# Fitting a nanobody around an arginine loop

An arginine on a loop is the most distinctive residue of this site on a CoA-binding domain-containing protein from Bacteroidota. It offers a charged tip for hydrogen bonds and a long hydrocarbon stem for nonpolar contact. The binder is a 117-residue nanobody (VHH). Every complex described here is a computed model, and every outcome is a prediction drawn from such models, with nothing measured.

Target sequence: MITVVLGASTNPRRYSYKAVEVLLEAKHEVIPVSIKKGSVFDLPIQSEYPKDVKIDTIAMYLGAENQKAHYDSILANPPRRIIFNPGTYNPEFQQLLKEKGVDVVNDCVLIMNSRGIY

Starting nanobody: QVQLQESGGGLVQAGGSLRLSCAASGSISSIDTMGWYRQAPGKQRELVAVIGFIFTYYADSVKGRFTISRDNAKNTVYLQMDSLRPEDTAVYYCNAENDLNPDLQYWGQGTQVTVSS

Computed backbone of the complex, before any changes:
Amino acid sequence: MITVVLGASTNPRRYSYKAVEVLLEAKHEVIPVSIKKGSVFDLPIQSEYPKDVKIDTIAMYLGAENQKAHYDSILANPPRRIIFNPGTYNPEFQQLLKEKGVDVVNDCVLIMNSRGIY
Amino acid sequence: QVQLQESGGGLVQAGGSLRLSCAASGSISSIDTMGWYRQAPGKQRELVAVIGFIFTYYADSVKGRFTISRDNAKNTVYLQMDSLRPEDTAVYYCNAENDLNPDLQYWGQGTQVTVSS
């Protein structure tokens, strides 16, 4: 299934960097999205959330203020599920997503993957 | 505010081992990762190892020789350094960061590691 990692990073210290690694190891398709330039694990970082590809899951790694730039694009192409990792809580956006029928999850992608419940 | 105190540095022969410790105190709830950097004379500070809640990272130059671990009861992170080489000689710095806000980062004062041939 296709996962967008929103807030992707080329810095191996970041939780989002590790998330791309483990999701690829688990054989998920990953689209890294960030204002950063470059690639992570040979995947080119895209500057915008995809509008022409059906997305199963968003792994959120942006703080609430930085999420605002993506509201319109996500609501226009909503995923089945969005996972708000620790520190990304956003009740305003989460309500809009619930009204669109998106499965809103407050959890850690790395823990979910390690427990086989991703 | 977070305070970091390193210990365990010293002089060791090539092939030997050292264990560095970094004890964290203060407002540690804002810290998501801890790690070790090192800086040799005339070189830039480089990342050595990181430990988060559920993951670790190692620089390629130390993989298989260094091990980072954590004792949550003591709020202490360790760097076990085995098979030491002269090129591992550096000041080692403990670091703590918030993952989403890197302006929230804290540094120890450093501990010298010297590996003689």

Residues are numbered sequentially along each chain, without an antibody numbering scheme. The arginine is target R13, and in the starting model it is surrounded by binder T33 in CDR1, Y37 in the framework, V50 in CDR2, and N95 and E97 in CDR3. The rest of CDR2 meets target P12 and the helical residues Y15, K18, L110 and I111. From CDR3, binder D99 pairs with target R14, and binder L100 reaches target G87.

Each candidate is made from the incumbent, the best design so far, and is compared with it. All mutations are in the binder.

## 1. V50I

V50I is predicted to weaken binding greatly. In the incumbent, this CDR2 valine rests against target R13. Isoleucine keeps the branched, nonpolar character and adds only one carbon, yet the candidate cannot be placed reliably on the target. The space beside the arginine may be too tight for the extra bulk, though there are no dependable new contacts to confirm this. V50 stays.

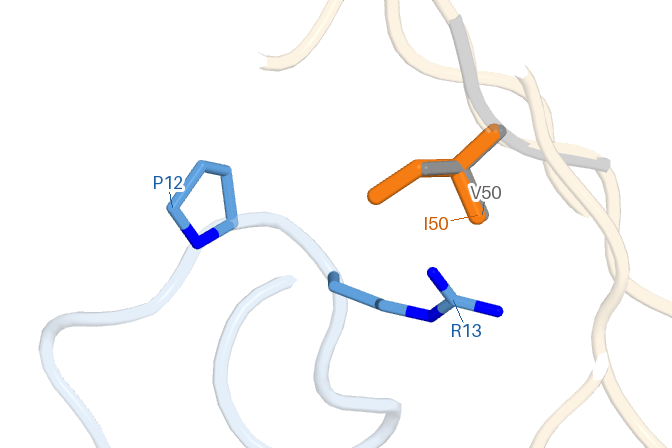
V50I laid onto the earlier design's pose near target P12 and R13, with the old side chain in gray, the new one in orange and the target's residues in blue. Only one of the repeated predictions is pictured each time, with dashes for its possible hydrogen bonds; the text follows the consensus of the predictions, so the two can differ.

## 2. G35K

With G35K, predicted affinity falls steeply. The CDR1 glycine lies at the very edge of contact with target R13, and the lysine version yields no trustworthy complex. Lysine brings a long side chain where there was none, along with a positive charge near an arginine. Crowding, repulsion or both could be responsible, and the mutation is dropped.

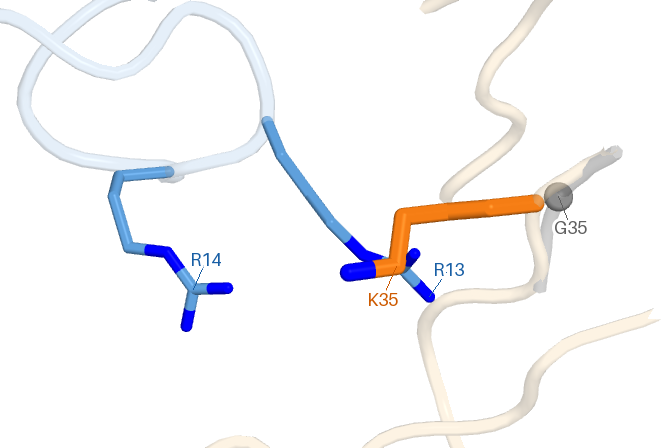
G35K laid onto the earlier design's pose, with target R13 and R14.

## 3. G35D/L100Y

G35D/L100Y is a far poorer predicted binder. The incumbent's G35 only grazes target R13, while L100 in CDR3 touches target G87; with both replaced, the binding position becomes uncertain. Aspartate might seem a natural partner for arginine, but a favorable charge helps only if the side chain fits. Both candidates that fill position 35 fare badly despite their opposite charges, which suggests a lack of room. The bulky tyrosine could also be at fault here, so neither mutation can be blamed alone, and neither is kept.

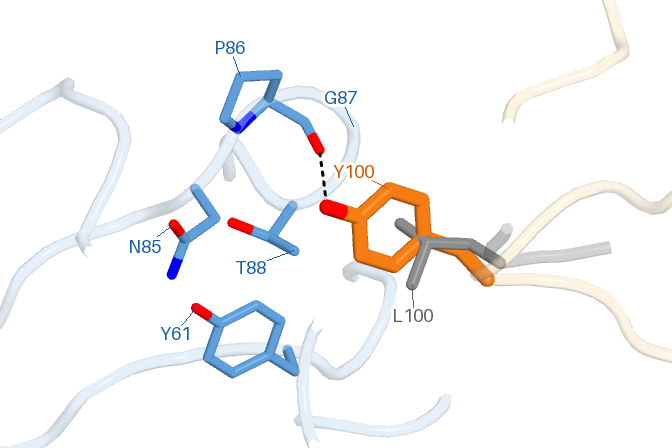
L100Y, with target Y61, N85, P86, G87 and T88.

## 4. L100I

L100I is predicted to strengthen binding. Leucine at this CDR3 position contacts target G87, whereas isoleucine keeps that contact and also reaches target Y61 and T88. Over in CDR2, binder F55 picks up target L110.

The two side chains are isomers, so the difference is one of shape. Isoleucine branches nearer the backbone, which seems to spread its nonpolar surface better across these target loops. The candidate becomes the incumbent.

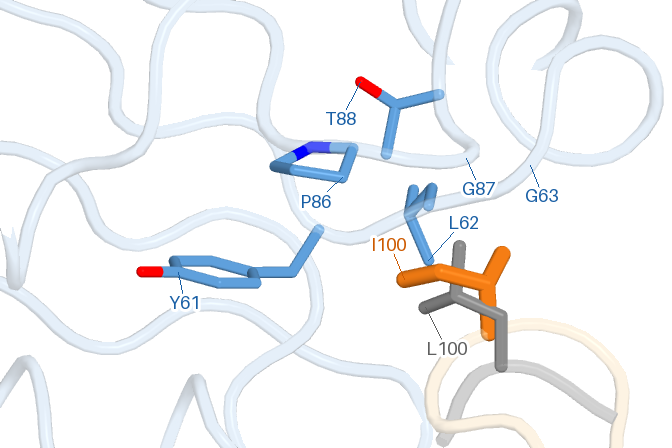
L100I, with target Y61, L62, G63, P86, G87 and T88.

## 5. I54Y

I54Y leaves predicted affinity essentially unchanged. The CDR2 isoleucine sits against target L110 and I111, a hydrophobic patch on a helix. Tyrosine covers both and extends to target C108, but its neighbors shift: binder F53 loses target I111, and binder F55 gives up target L110 while gaining target R13. The patch appears to accept a larger ring, with the gains and losses perhaps cancelling. The incumbent keeps I54.

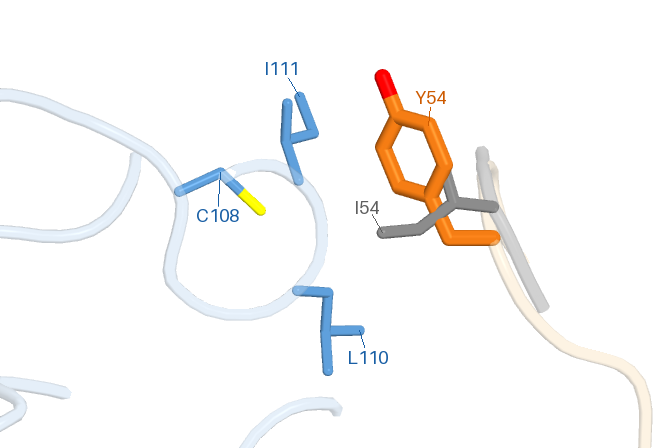
I54Y, with target C108, L110 and I111.

## 6. G52A

Predicted affinity rises with G52A. Glycine at this CDR2 position scarcely reaches target Y15, while alanine's methyl group settles against it. Binder I54 also comes into contact with Y15. In exchange, binder D32 loses its backbone hydrogen bond to Y15, and binder F53 loses target I111.

A likely explanation is that the methyl fills a small gap beside the tyrosine, and alanine may also steady the loop. G52A joins L100I in the incumbent.

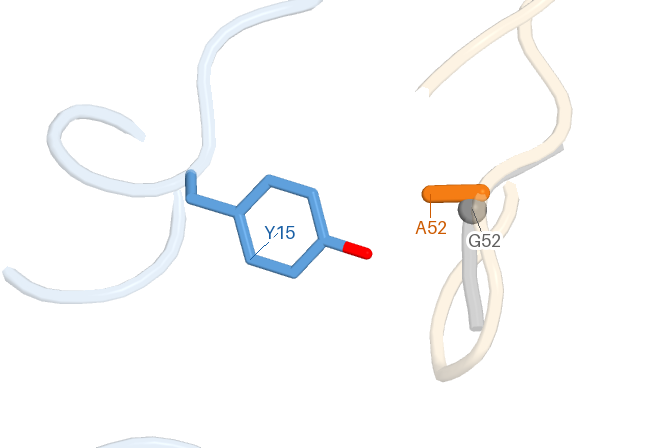
G52A, with target Y15.

## 7. I54P

I54P causes a large drop in predicted affinity. Isoleucine here now bridges target Y15, L110 and I111, and with proline the model finds no convincing arrangement of the two proteins. Proline is nonpolar, but its ring folds back onto the backbone, restricts the backbone's angles and removes its amide hydrogen. It may distort CDR2 as well as fall short of the hydrophobic patch. The candidate is set aside.

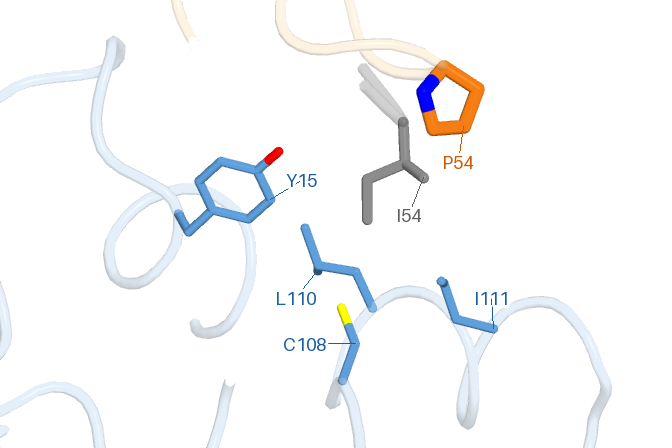
I54P laid onto the earlier design's pose, with target Y15, C108, L110 and I111.

## 8. Y57F/N98S

The pair Y57F/N98S is predicted to weaken binding severely. In the incumbent, Y57 in CDR2 lies against target P12, and N98 in CDR3 makes a backbone hydrogen bond to target R14. The candidate has no reliable bound model. Phenylalanine keeps the ring that faces the proline and loses only the hydroxyl, while serine shortens a polar side chain. Both look mild, and this comparison cannot separate their effects. Neither is carried forward.

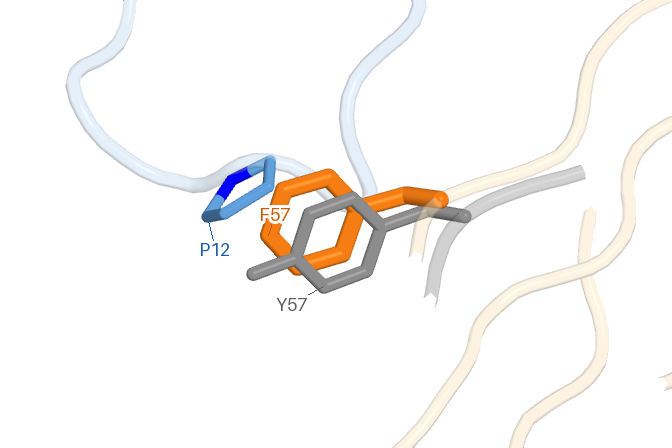
Y57F, with target P12.

## 9. N98D

N98D makes a much poorer predicted binder. The asparagine's hydrogen bond to target R14 runs through its backbone, which aspartate could in principle supply too, yet the modeled complex becomes unreliable. The contacts do not explain this. One possibility is that the side-chain amide helps shape CDR3; another is that a further negative charge is unwelcome between binder E97 and D99. N98 remains.

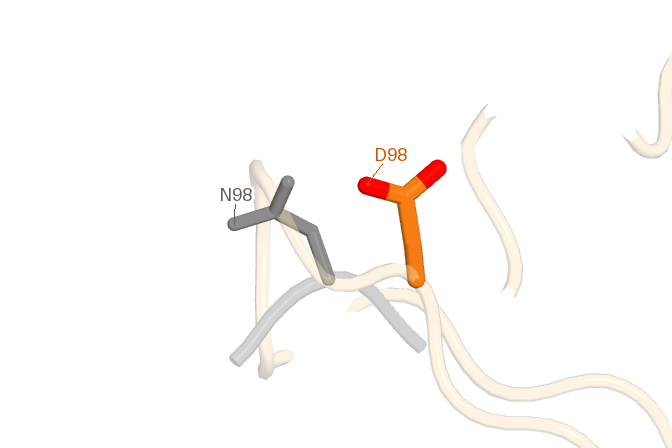
N98D, with no target residue close enough to be drawn.

## 10. N98T

Predicted affinity also falls sharply with N98T. No dependable pose emerges, so the fate of the backbone bond to target R14 is unknown. Threonine is neutral, which means added charge cannot be the general explanation at this position. A role in loop shape fits all the replacements so far, since asparagine can adopt backbone conformations and make local hydrogen bonds that other residues may not reproduce. The incumbent is unchanged.

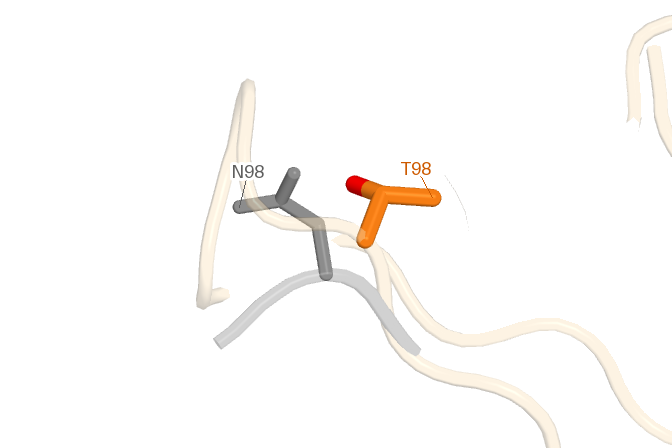
N98T laid onto the earlier design's pose, with no target residue near enough to be drawn.

## 11. N95M

N95M is about level with the incumbent in predicted affinity. This CDR3 asparagine hydrogen-bonds to target R13 in the starting model, but has only marginal contact with it in the incumbent. Methionine's contact is just as faint. Exchanging a polar side chain for a flexible nonpolar one probably matters little when neither engages the arginine much. N95 is retained.

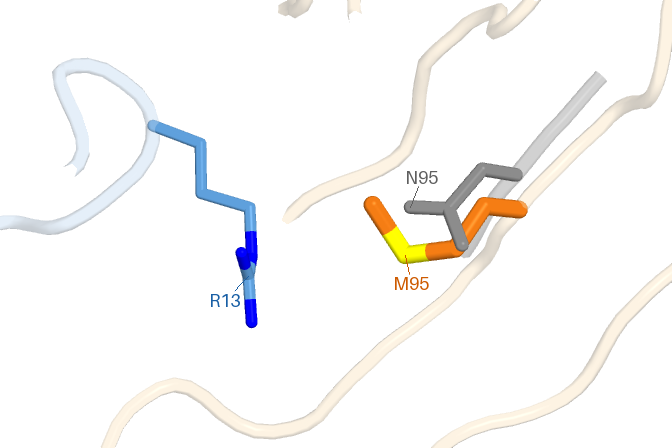
N95M, with target R13.

## 12. V50A/N98I

V50A/N98I is predicted to weaken binding by a wide margin. Alanine in CDR2 hardly reaches target R13, which valine touched firmly. Isoleucine in CDR3 loses the backbone hydrogen bond to target R14 and keeps only a glancing contact. Binder L47 newly meets R13 and binder P102 meets R14, but these gains evidently do not compensate.

Either mutation could account for the decline. The result is consistent with valine being the best-fitting size at position 50 and with asparagine supporting CDR3, though it establishes neither. Both original residues stay.

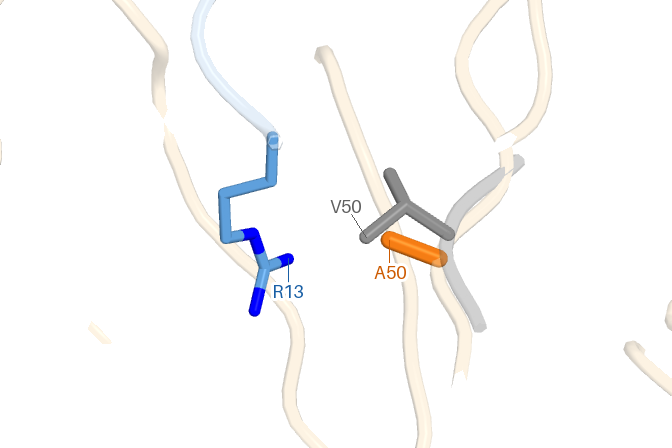
V50A, with target R13.

## 13. T33S

T33S is a better predicted binder. In the incumbent, the CDR1 threonine only brushes target R13 and Y15, having lost the hydrogen bonds to R13 that it makes in the starting model. Serine bonds to R13 through both its backbone and its side chain. Next door, binder D32 regains its backbone hydrogen bond to target Y15 and also rests against that residue, while binder I54 loses touch with it.

Serine keeps threonine's hydroxyl and sheds its methyl, which may let CDR1 sit closer to the target loop. The incumbent now carries T33S, G52A and L100I.

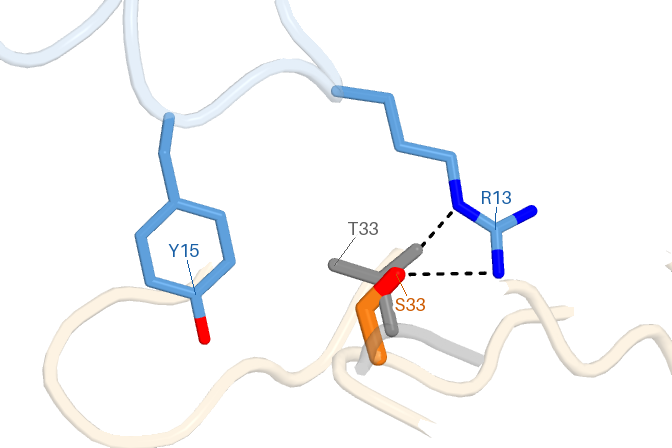
T33S, with target R13 and Y15.

## 14. I54G

With I54G, predicted affinity drops heavily. Glycine removes the CDR2 side chain that covers target L110 and I111, and the nanobody no longer takes up a credible position. Lost hydrophobic contact and a looser loop are both plausible causes. Taken with the tolerated tyrosine and the damaging proline, this suggests that position 54 needs a side chain that projects onto the patch from an ordinary backbone. I54G is discarded.

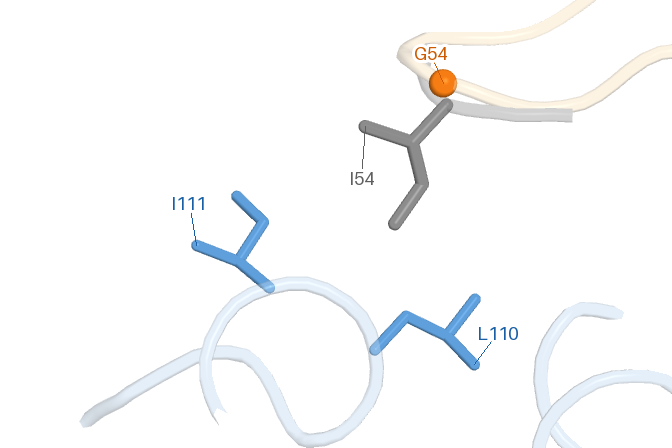
I54G laid onto the earlier design's pose, with target L110 and I111.

## 15. E97R

E97R makes no appreciable difference to predicted affinity. The CDR3 glutamate lies along target R13 and forms a salt bridge with it. Arginine keeps the side-by-side contact but brings positive charge close to target R13 and R14, while binder D99 gains contact with R14.

A charge reversal here would ordinarily be expected to hurt. Its tolerance suggests that the salt bridge contributes little on balance, or that the new D99 contact offsets its loss. With no gain, E97 stays.

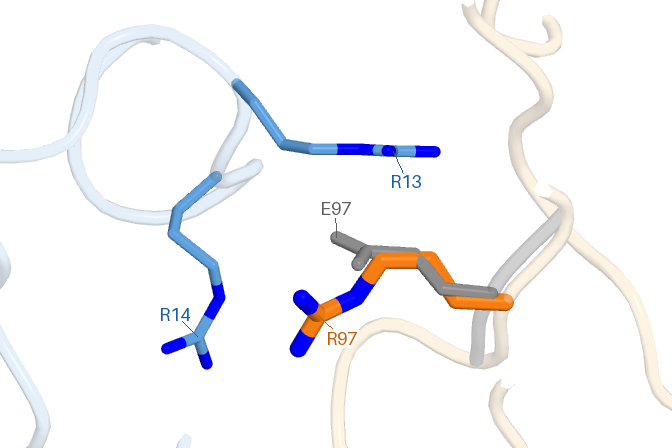
E97R, with target R13 and R14.

## 16. E97Y

E97Y is predicted to weaken binding. Tyrosine still lies against target R13 and trades the salt bridge for a hydrogen bond to that residue's backbone. Elsewhere, binder I54 gains target Y15, binder P102 gains target R14, and binder Q105 hydrogen-bonds to R13. CDR1 gives ground, however: S33 loses its backbone bond to R13, and D32 loses both its backbone bond and its close contact with Y15.

Since arginine is tolerated here, losing the negative charge is unlikely to be the whole cause. The rigid ring may instead disturb the fit of CDR1, which the flexible arginine leaves intact. The mutation is not kept.

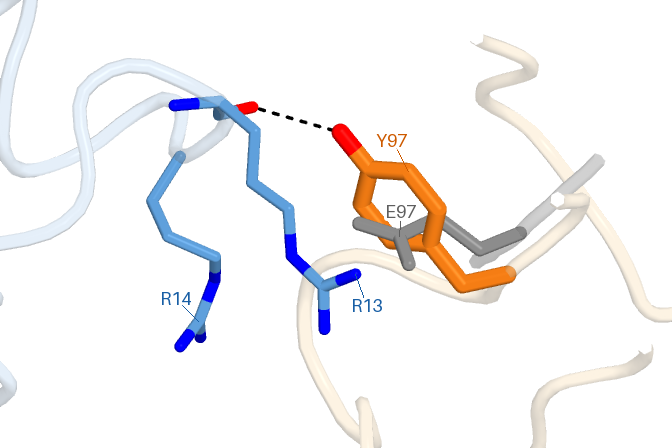
E97Y, with target R13 and R14.

## 17. D32S

Predicted affinity holds steady with D32S. Aspartate and serine at this CDR1 position both touch target Y15 and hydrogen-bond to it through the backbone. Because that bond needs no carboxylate, the placement of the main chain probably matters more than the charge. The incumbent keeps D32.

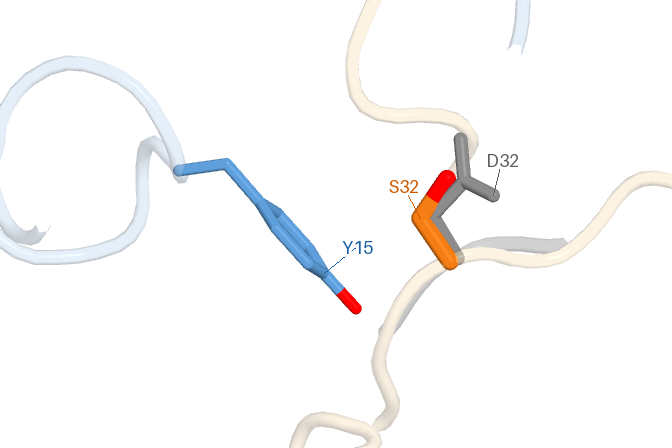
D32S, with target Y15.

## 18. M34I/I54V

M34I/I54V is predicted to strengthen binding. In CDR1, position 34 has only a faint contact with target R13, whether it is methionine or isoleucine. In CDR2, valine keeps target L110 and I111 and adds target Y15, despite being shorter than the isoleucine it replaces. Binder N95 also gains a backbone hydrogen bond to R13.

The compact valine may seat CDR2 more snugly, and I34 may act indirectly through the nanobody's core. Neither is tested alone, so the credit belongs to the pair, and both are kept.

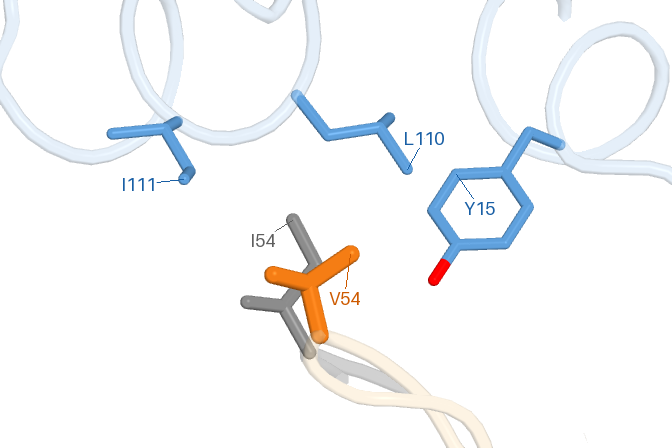
I54V, with target Y15, L110 and I111.

## The resulting design

That candidate is the best overall. It carries T33S/M34I/G52A/I54V/L100I, has a confidently modeled interface, and is a far better predicted binder than the starting nanobody.

Final sequence: QVQLQESGGGLVQAGGSLRLSCAASGSISSIDSIGWYRQAPGKQRELVAVIAFVFTYYADSVKGRFTISRDNAKNTVYLQMDSLRPEDTAVYYCNAENDINPDLQYWGQGTQVTVSS

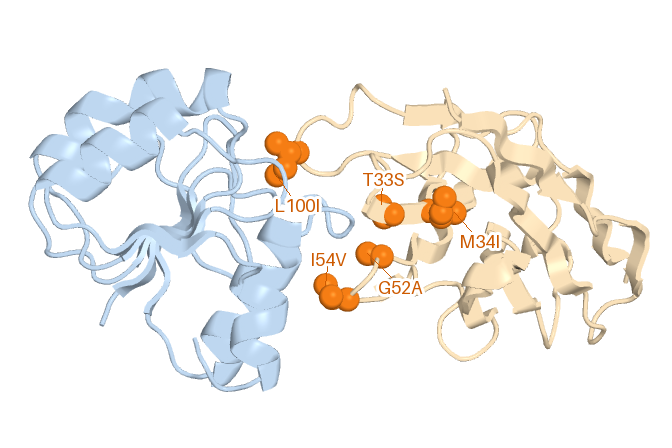
The whole final complex, with the target in pale blue, the binder in pale orange and the side chains that differ from the start as orange spheres.

## What this target wants from a binder

The predictions favor a close, largely polar enclosure for target R13. Binder S33, Y37 and N95 supply hydrogen bonds, with V50 and E97 alongside. Position 33 does best with a small hydroxyl side chain, and position 97 seems to need flexibility more than a particular charge. Binder E97 and D99 form salt bridges with target R14, while Y57 covers target P12.

Around target Y15, L110 and I111, the models favor compact nonpolar side chains: alanine at binder position 52 and valine or isoleucine at 54. Binder F55 extends that surface to target K18, and the backbones of binder D32 and F53 hydrogen-bond to Y15. At target Y61, G87 and T88, isoleucine at binder position 100 is preferred to leucine.

The predictions argue against enlarging binder G35 or V50, putting glycine or proline at 54, placing tyrosine at 97, or replacing N98, which may matter more for loop shape than for direct contact. The modeled gains come from small adjustments of size and branching in an already close fit.